Client: The target is a Xanthomonas dehydratase: MVPGVVVLDHVLQAVEAVHGPRAAARLPQVKFVQPLLPGQTASVTLEGDGPRWRFRVQRDGALLVSGELVAEAAA

My starting antibody Fv, numbered sequentially along each chain (H: heavy, L: light, target residues unprefixed), is: VH: QITLKESGPTLVKPTQTLTLTCTFSGFSLSTSGMGASWIRQPPGKALEWLASIFSKRLGSNNPSLKSRLTVTKDTSKNQVVLTMTNMDPVDTATYYCARHEFYIGVGILFPVWGQGTLVTVSS VL: DIQMTQSPSSLSTSVGDRVTITCRASQGISSGLAWYQQKPGKAPKLLIYAASTLQSGVASRFSGSGSGTDFTFTISSLQPEDVATYFCQQGYDNNLTFGQGTKLEIK

Computed backbone of the complex, before any changes:
């Protein structure tokens, strides 16, 4: 099984790729729905313009993780 | 063998800020994905999760305590630090740090706990 | 948040008896449930995670079952050293919550 922290770090990386560097992030809500096994790929979908985003982590249409992330721009 | 130890004041006055330190031994916090959680237990009551830091830049706070809590990770000292503002007698509890583990689909769990430190909030 | 309700709140039974403790979640948590043992003055000890997986080094008399909202913790044959308070904990949602505990005593 893929560690949950690895998946959540990838969500933050996805935010930064689209919206620029972020300071420390908080997770007001995250639900861990289904596992991701080693070697499997998943996509991240983001909604919002910051500093608050909704995100989904999905594989082949199945929801793996959903939640909200809050991060202010880095100085 | 990984161990955790809480340190900090045992007596705090109302309105003061509590700072507790969790020191890891037997493992390096510089390892990717390593972090800790803070959990408290008022005397005779249920455990209450306070906050987690999952990585240097990623954490989560109990929404009922939201702006009162700050958790930071200092990899150079192998420590996780909790700061809790505006302490009140209702915050009297044993404070634990714990190494969390979680996997998507399994959930978040706490396989290793510190011994705990009793913090009394009293005038 | 997800409320965890344990039953019973206390239990007194004899050495060798089978012990059953239940935990109910206020909403579905799949198998994201853990069970802990806590002895007086000590930190909790993880016994079971993912509802039914025994933590390494934990005696085989402990077991867990369930998924969704209804979960059961069982001690197949109670031993004197099992006197403790037992807690369930959901980790499905990062707003983690614990059951109120079940105090287990020997008659």

Consultant: All structures and binding effects here are computed rather than measured, and may be mistaken.

Client: In the first trial, how does H:S60Y+L:D93Y affect the favourability of binding?

Consultant: It is predicted to go down. H:S60 hydrogen-bonds to R26 and the L27 backbone, and L:D93 to Q29. Tyrosines may be too bulky here, but the variant cannot be placed reliably.

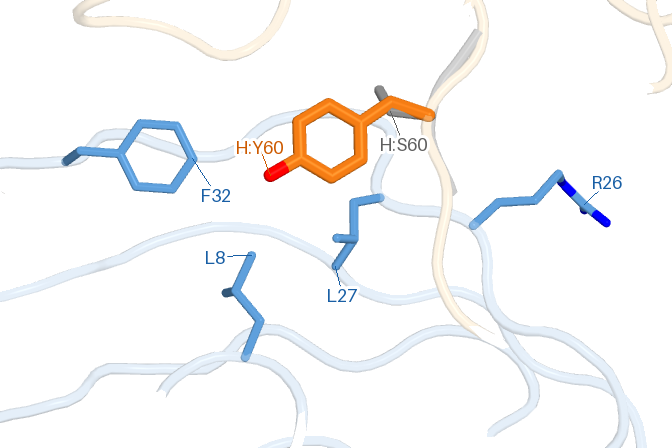
H:S60Y near R26 and L27, with the old side chain gray, the new one orange and target residues blue. The close-ups each come from a single predicted structure, whose polar contacts are dashed; the text goes by what most predictions agree on, which may be fewer bonds.

Client: Should I expect H:G59L+H:F102Y to leave binding intact, or change it?

Consultant: Expect a change for the worse. H:G59 pairs with the A25 and L27 backbones, while H:F102 sits against G4, V5, L8 and F32. That greasy patch may disfavour a hydroxyl, though the new pose is uncertain.

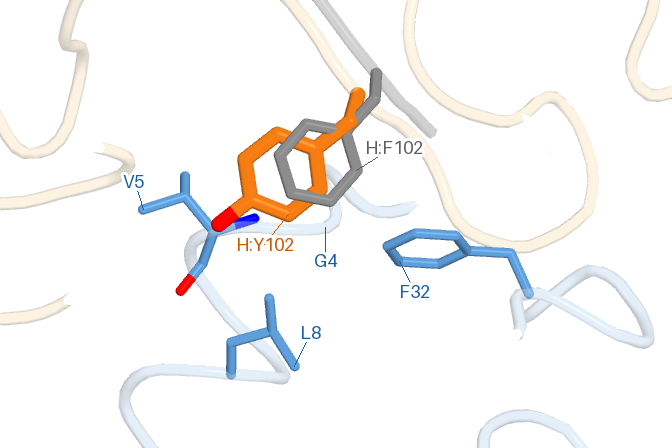
H:F102Y with G4, V5, L8 and F32.

Client: Will the target be bound less tightly after H:R57Y+H:L58V+H:F102Y+H:G105T?

Consultant: Yes, less tightly, by prediction. Tyrosine cannot replace the salt bridge from H:R57 to E16, but four edits and no dependable structure leave the cause open.

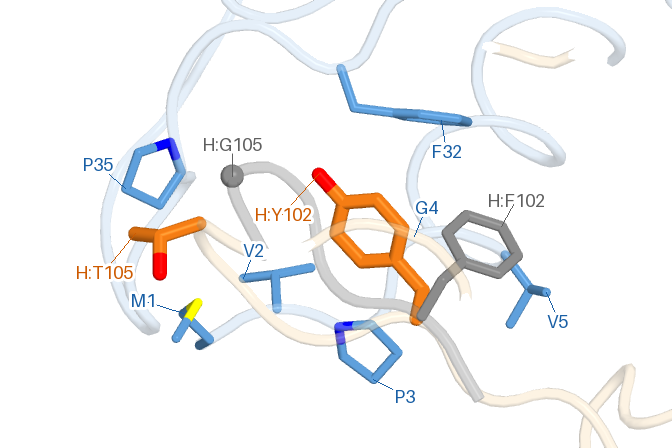
H:F102Y+H:G105T overlaid on the earlier pose, near G4, F32 and P35.

Client: Is H:S55F+H:Y103V going to bind worse?

Consultant: Yes, it is predicted to. It removes the H:S55 hydroxyl that bonds to D9 and the H:Y103 ring lying on M1 and P3. Where the replacements settle is unclear.

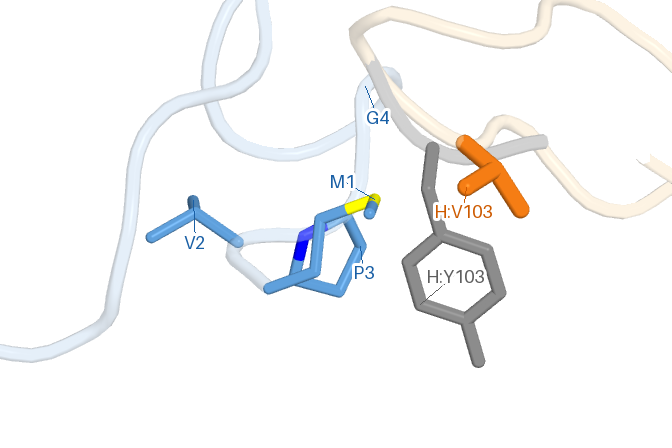
H:Y103V beside M1, V2 and P3.

Client: Is H:F54L+H:I104P a poorer binder than the starting design?

Consultant: No, it is a far better predicted binder, and becomes the current lead. H:L54 only grazes L27, where phenylalanine rested. H:P104 keeps isoleucine's contacts with P35 and V65 but gives up G4, V7 and F32. Meanwhile, H:G105 gains a backbone hydrogen bond with F32, L:N95 bonds to the P28 backbone, and L:Y92 reaches V33. Proline may stiffen CDR-H3 in a helpful shape, though neither edit is tested alone.

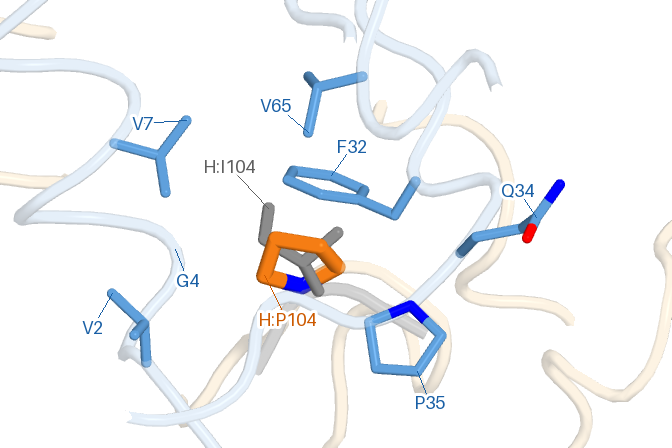
H:I104P among G4, F32, P35 and V65.

Client: Does H:R57F+H:G59L+H:I108L+L:Q27Y bind more tightly than the current lead?

Consultant: No, less tightly, as modelled. H:F57 still touches L12 but loses arginine's bonds to E16 and the R22 backbone, a plausible cost. H:L59 and H:L108 preserve the earlier contacts, and L:Y27 finds no lasting partner.

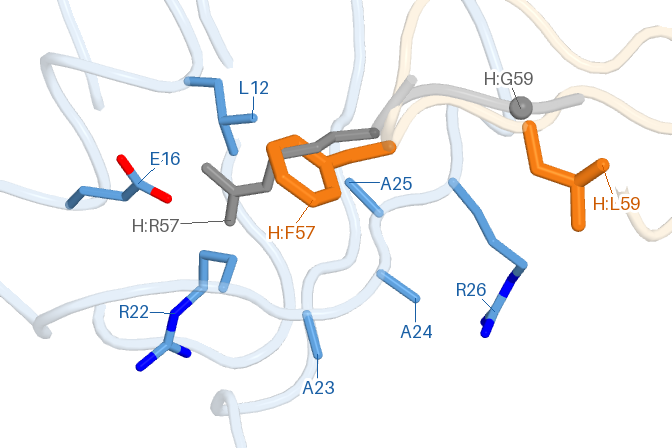
H:R57F+H:G59L near L12, E16, R22 and A25.

Client: How does H:G59L+H:Y103H+H:V106I+L:Y92F affect the favourability of binding?

Consultant: It is predicted to be essentially unaffected, so the current lead stays. L:F92 keeps tyrosine's contacts with K31, F32 and V33, suggesting the hydroxyl is dispensable. H:L59 adds contact with R26, H:H103 loses V2, and H:I106 still meets M1.

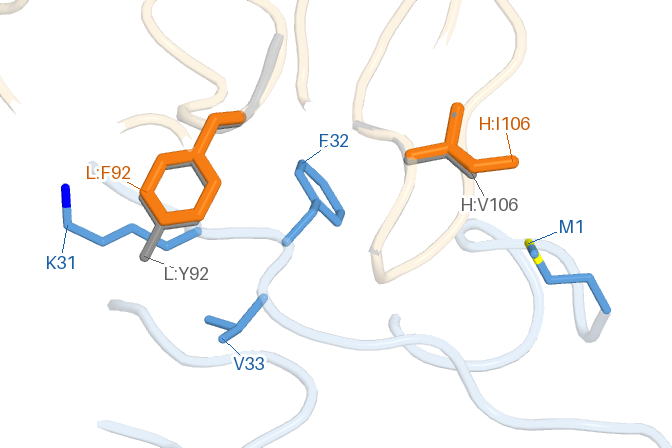
L:Y92F+H:V106I with M1, K31, F32 and V33.

Client: Should I expect H:F102Y+H:V106A to leave binding intact?

Consultant: No, expect a large change for the worse. H:Y102 loses the backbone bond with G4 and the packing against V5 and L8, while H:A106 no longer holds M1. Together they seem to loosen CDR-H3 from the target's N-terminus.

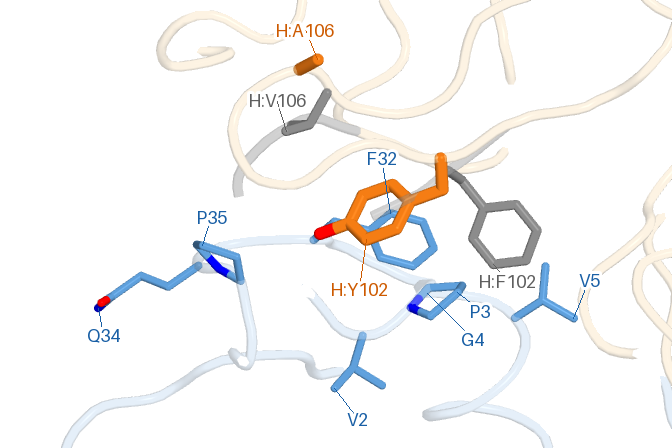
H:F102Y+H:V106A near G4, V5 and F32.

Client: Will the target be bound less tightly after H:R57Y+H:S60Y+H:G105S+L:Y92I?

Consultant: Yes, far less tightly, by prediction. The charge facing E16 and the ring covering K31 to V33 both disappear. Either could matter, but no trustworthy pose emerges.

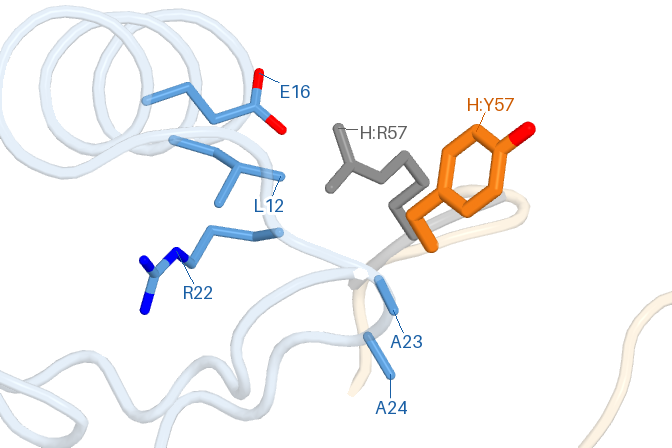
H:R57Y beside L12, E16 and R22.

Client: Is H:F102N+H:V106I+L:N94V+L:N95L going to bind worse?

Consultant: No, it is predicted to bind better, and all four edits join the current lead. H:N102 gives up packing on V5 and L8 but retains the G4 backbone bond and F32 contact. H:I106 stays on M1. L:V94 trades side-chain hydrogen bonds for contact with F32, keeping its backbone pairing with V30, and L:L95 drops the bond to P28. Nonpolar cover for F32 may help, but the contacts do not fully explain the gain.

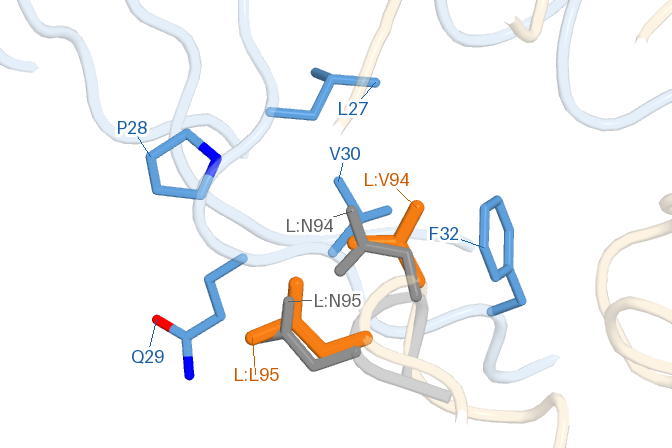
L:N94V+L:N95L along P28, Q29, V30 and F32.

Client: Is H:N102W+H:Y103M a poorer binder than the current lead?

Consultant: Yes, a far poorer one, as modelled. H:W102 reaches L8 but loses the G4 backbone bond, and H:M103 abandons M1, V2 and P3. The large indole may push the loop out of position.

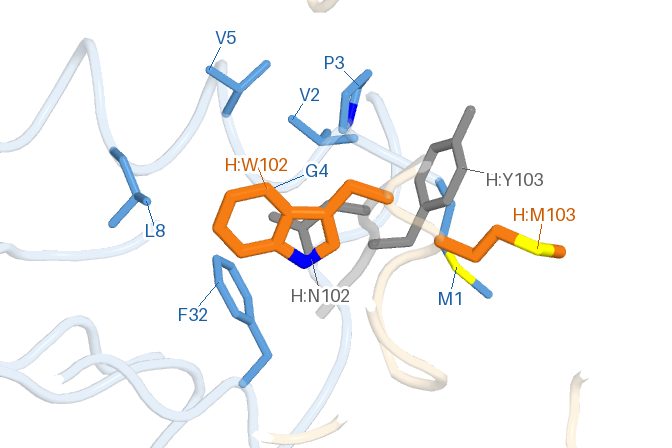
H:N102W+H:Y103M near M1, P3, G4 and L8.

Client: Does H:L54Y+H:G59A+L:S30G+L:Y92K bind more tightly than the current lead?

Consultant: No, predicted binding is much weaker. L:K92 holds F32 but loses K31 and V33, and the H:G105 backbone bond with F32 goes too. These losses apparently outweigh the new contact between H:Y54 and V5.

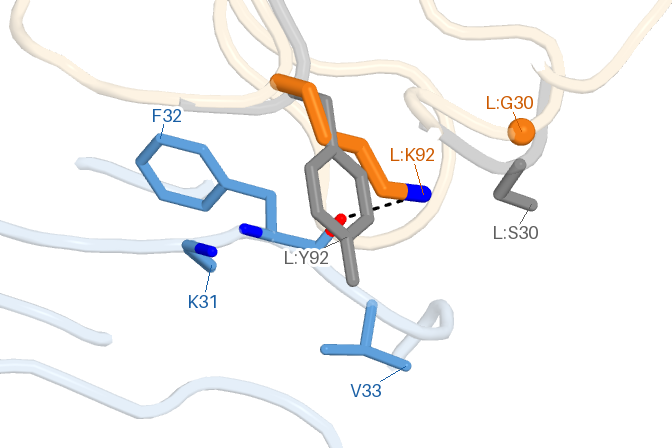
L:Y92K+L:S30G beside K31, F32 and V33.

Client: How does H:G59A+L:L95I affect the favourability of binding?

Consultant: It is computed to be about the same, and the current lead stays. H:A59 keeps the backbone bonds with A25 and L27, which evidently do not require glycine. L:I95, like leucine, only brushes L27 and P28.

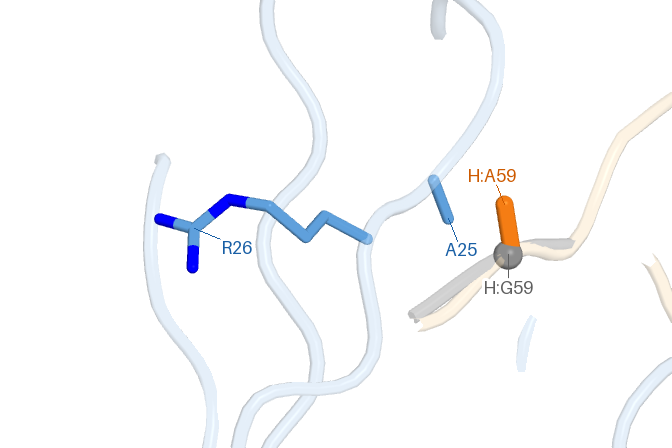
H:G59A next to A25 and R26.

Client: Should I expect H:S60D+H:G107P+L:Y92S+L:L95R to leave binding intact, or change it?

Consultant: Expect it to become much worse. L:S92 keeps its backbone bond but loses all the ring's packing, L:R95 brings a positive charge close to R26, and H:N102 lets go of G4 and F32. Any of these could offset the contact H:P107 gains with F32.

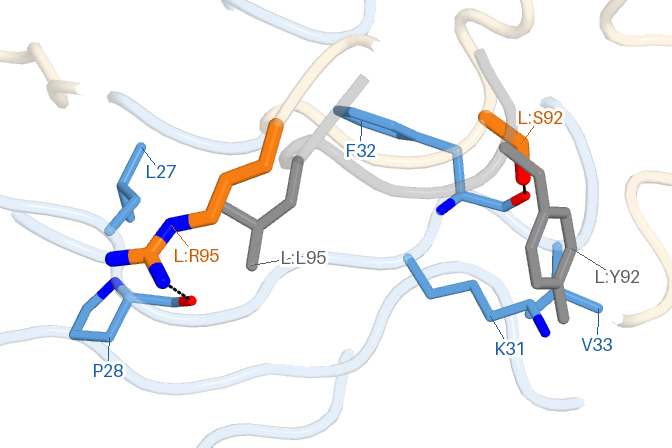
L:Y92S+L:L95R with P28, K31, F32 and V33.

Client: Will the target be bound less tightly after H:G105W+L:V94I?

Consultant: Yes, far less tightly, by prediction. H:W105 adds contacts with Q34 and P35, L:I94 exchanges F32 for L27, and both keep their backbone bonds. That hardly explains so large a drop, though replacing glycine might strain the loop.

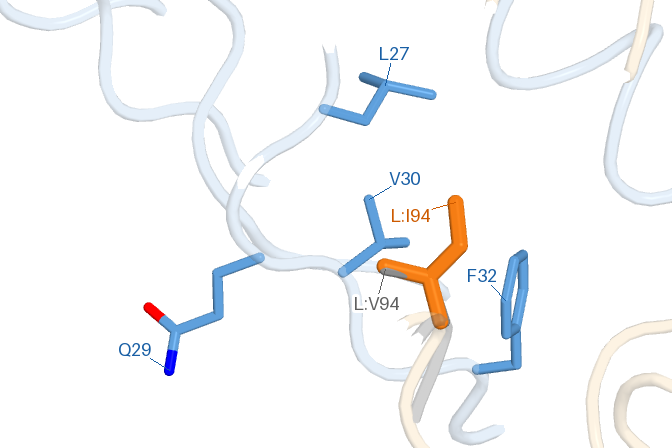
L:V94I among L27, Q29, V30 and F32.

Client: Is H:R57G+H:Y103R+H:G105R+L:D93L going to bind worse?

Consultant: Yes, it is expected to bind far worse. It removes two salt bridges, H:R57 to E16 and L:D93 to K31, plus the ring resting on M1 to P3. Its own arrangement is too uncertain to describe.

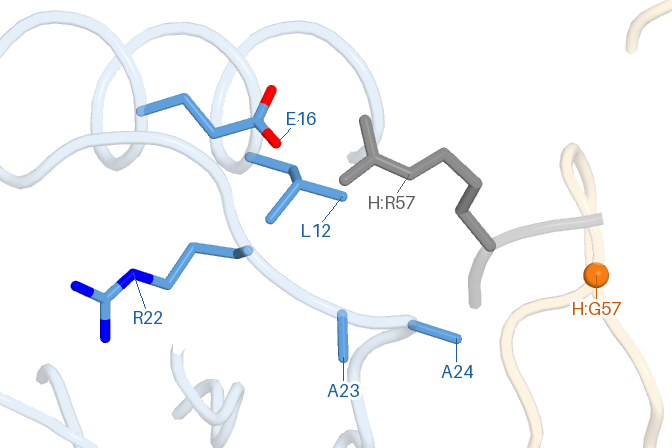
H:R57G overlaid on the earlier pose, near L12, E16 and R22.

Client: Is H:L58I+H:N102Q+H:P104I+L:Y92V a poorer binder than the current lead?

Consultant: Yes, a much poorer predicted binder. H:Q102 loses G4 and F32, H:I104 loses G4 and V65, and L:V92 retains only its backbone bond. H:I58 swaps D9 for L12. The CDR-H3 losses fit a shaping role for proline, without isolating it.

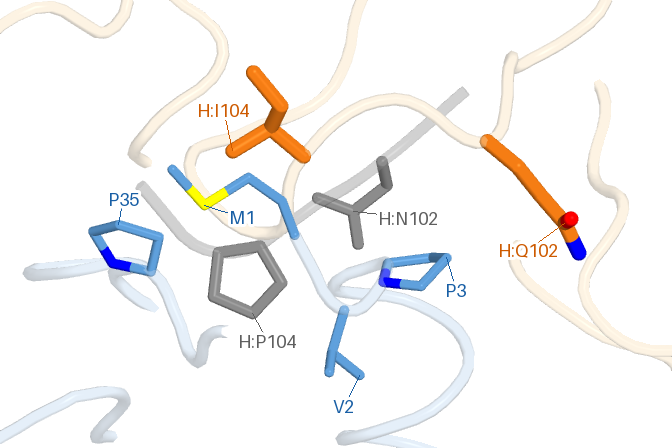
H:P104I+H:N102Q near M1, P3 and P35, with the old binder overlaid on the new pose.

Client: Does H:S60Y+H:I106K bind more tightly than the current lead?

Consultant: No, far less tightly, as modelled. H:Y60 still touches L27 and H:K106 still touches M1, but H:L54 and H:L58 both lose L27. Tyrosine may crowd CDR-H2, and lysine puts a charge beside nonpolar M1.

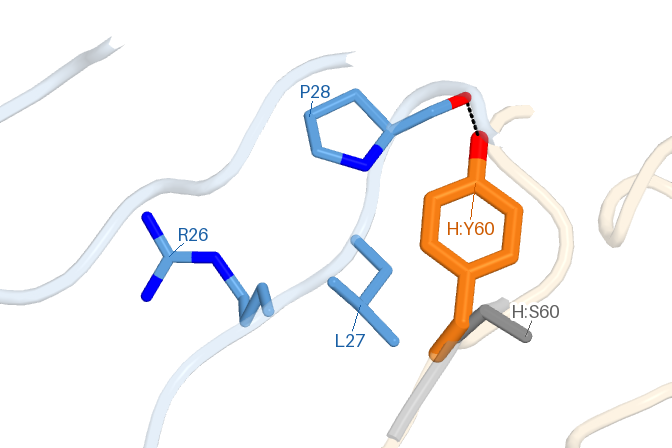
H:S60Y beside R26, L27 and P28.

Client: Which design is best overall?

Consultant: The one carrying H:F54L+H:F102N+H:I104P+H:V106I+L:N94V+L:N95L. It has a confidently modelled interface and is predicted to bind far better than the start: VH: QITLKESGPTLVKPTQTLTLTCTFSGFSLSTSGMGASWIRQPPGKALEWLASILSKRLGSNNPSLKSRLTVTKDTSKNQVVLTMTNMDPVDTATYYCARHENYPGIGILFPVWGQGTLVTVSS VL: DIQMTQSPSSLSTSVGDRVTITCRASQGISSGLAWYQQKPGKAPKLLIYAASTLQSGVASRFSGSGSGTDFTFTISSLQPEDVATYFCQQGYDVLLTFGQGTKLEIK

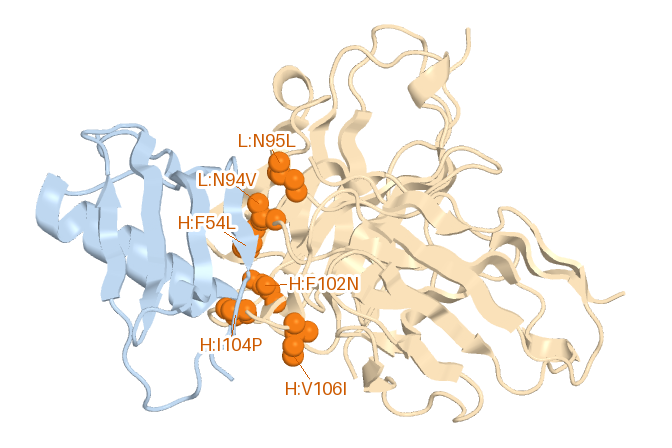
The final complex, with the target pale blue, the binder pale orange and side chains changed from the start as orange spheres.

Client: What does this target want from a binder?

Consultant: The predictions favour backbone pairing along the stretch from A25 to F32, through H:R57, H:G59, L:V94, L:Y92 and H:G105. Around F32 they favour nonpolar cover from L:V94, H:I108 and an aromatic ring at L:92. Complementary charges complete the site, with H:R57 facing E16 and L:D93 facing K31.

In CDR-H3, they favour proline at H:104, glycine at H:105, and a residue at H:102 that preserves the G4 backbone bond, as asparagine and phenylalanine do. A ring at H:103 and valine or isoleucine at H:106 cover the target's N-terminus. H:59 appears tolerant of alanine or leucine.

They argue against tyrosine at H:60, against tyrosine, tryptophan or glutamine at H:102, and against positive charge near R26 or removing H:R57 or the L:92 ring. Because every trial combines edits, each single-position preference remains an inference.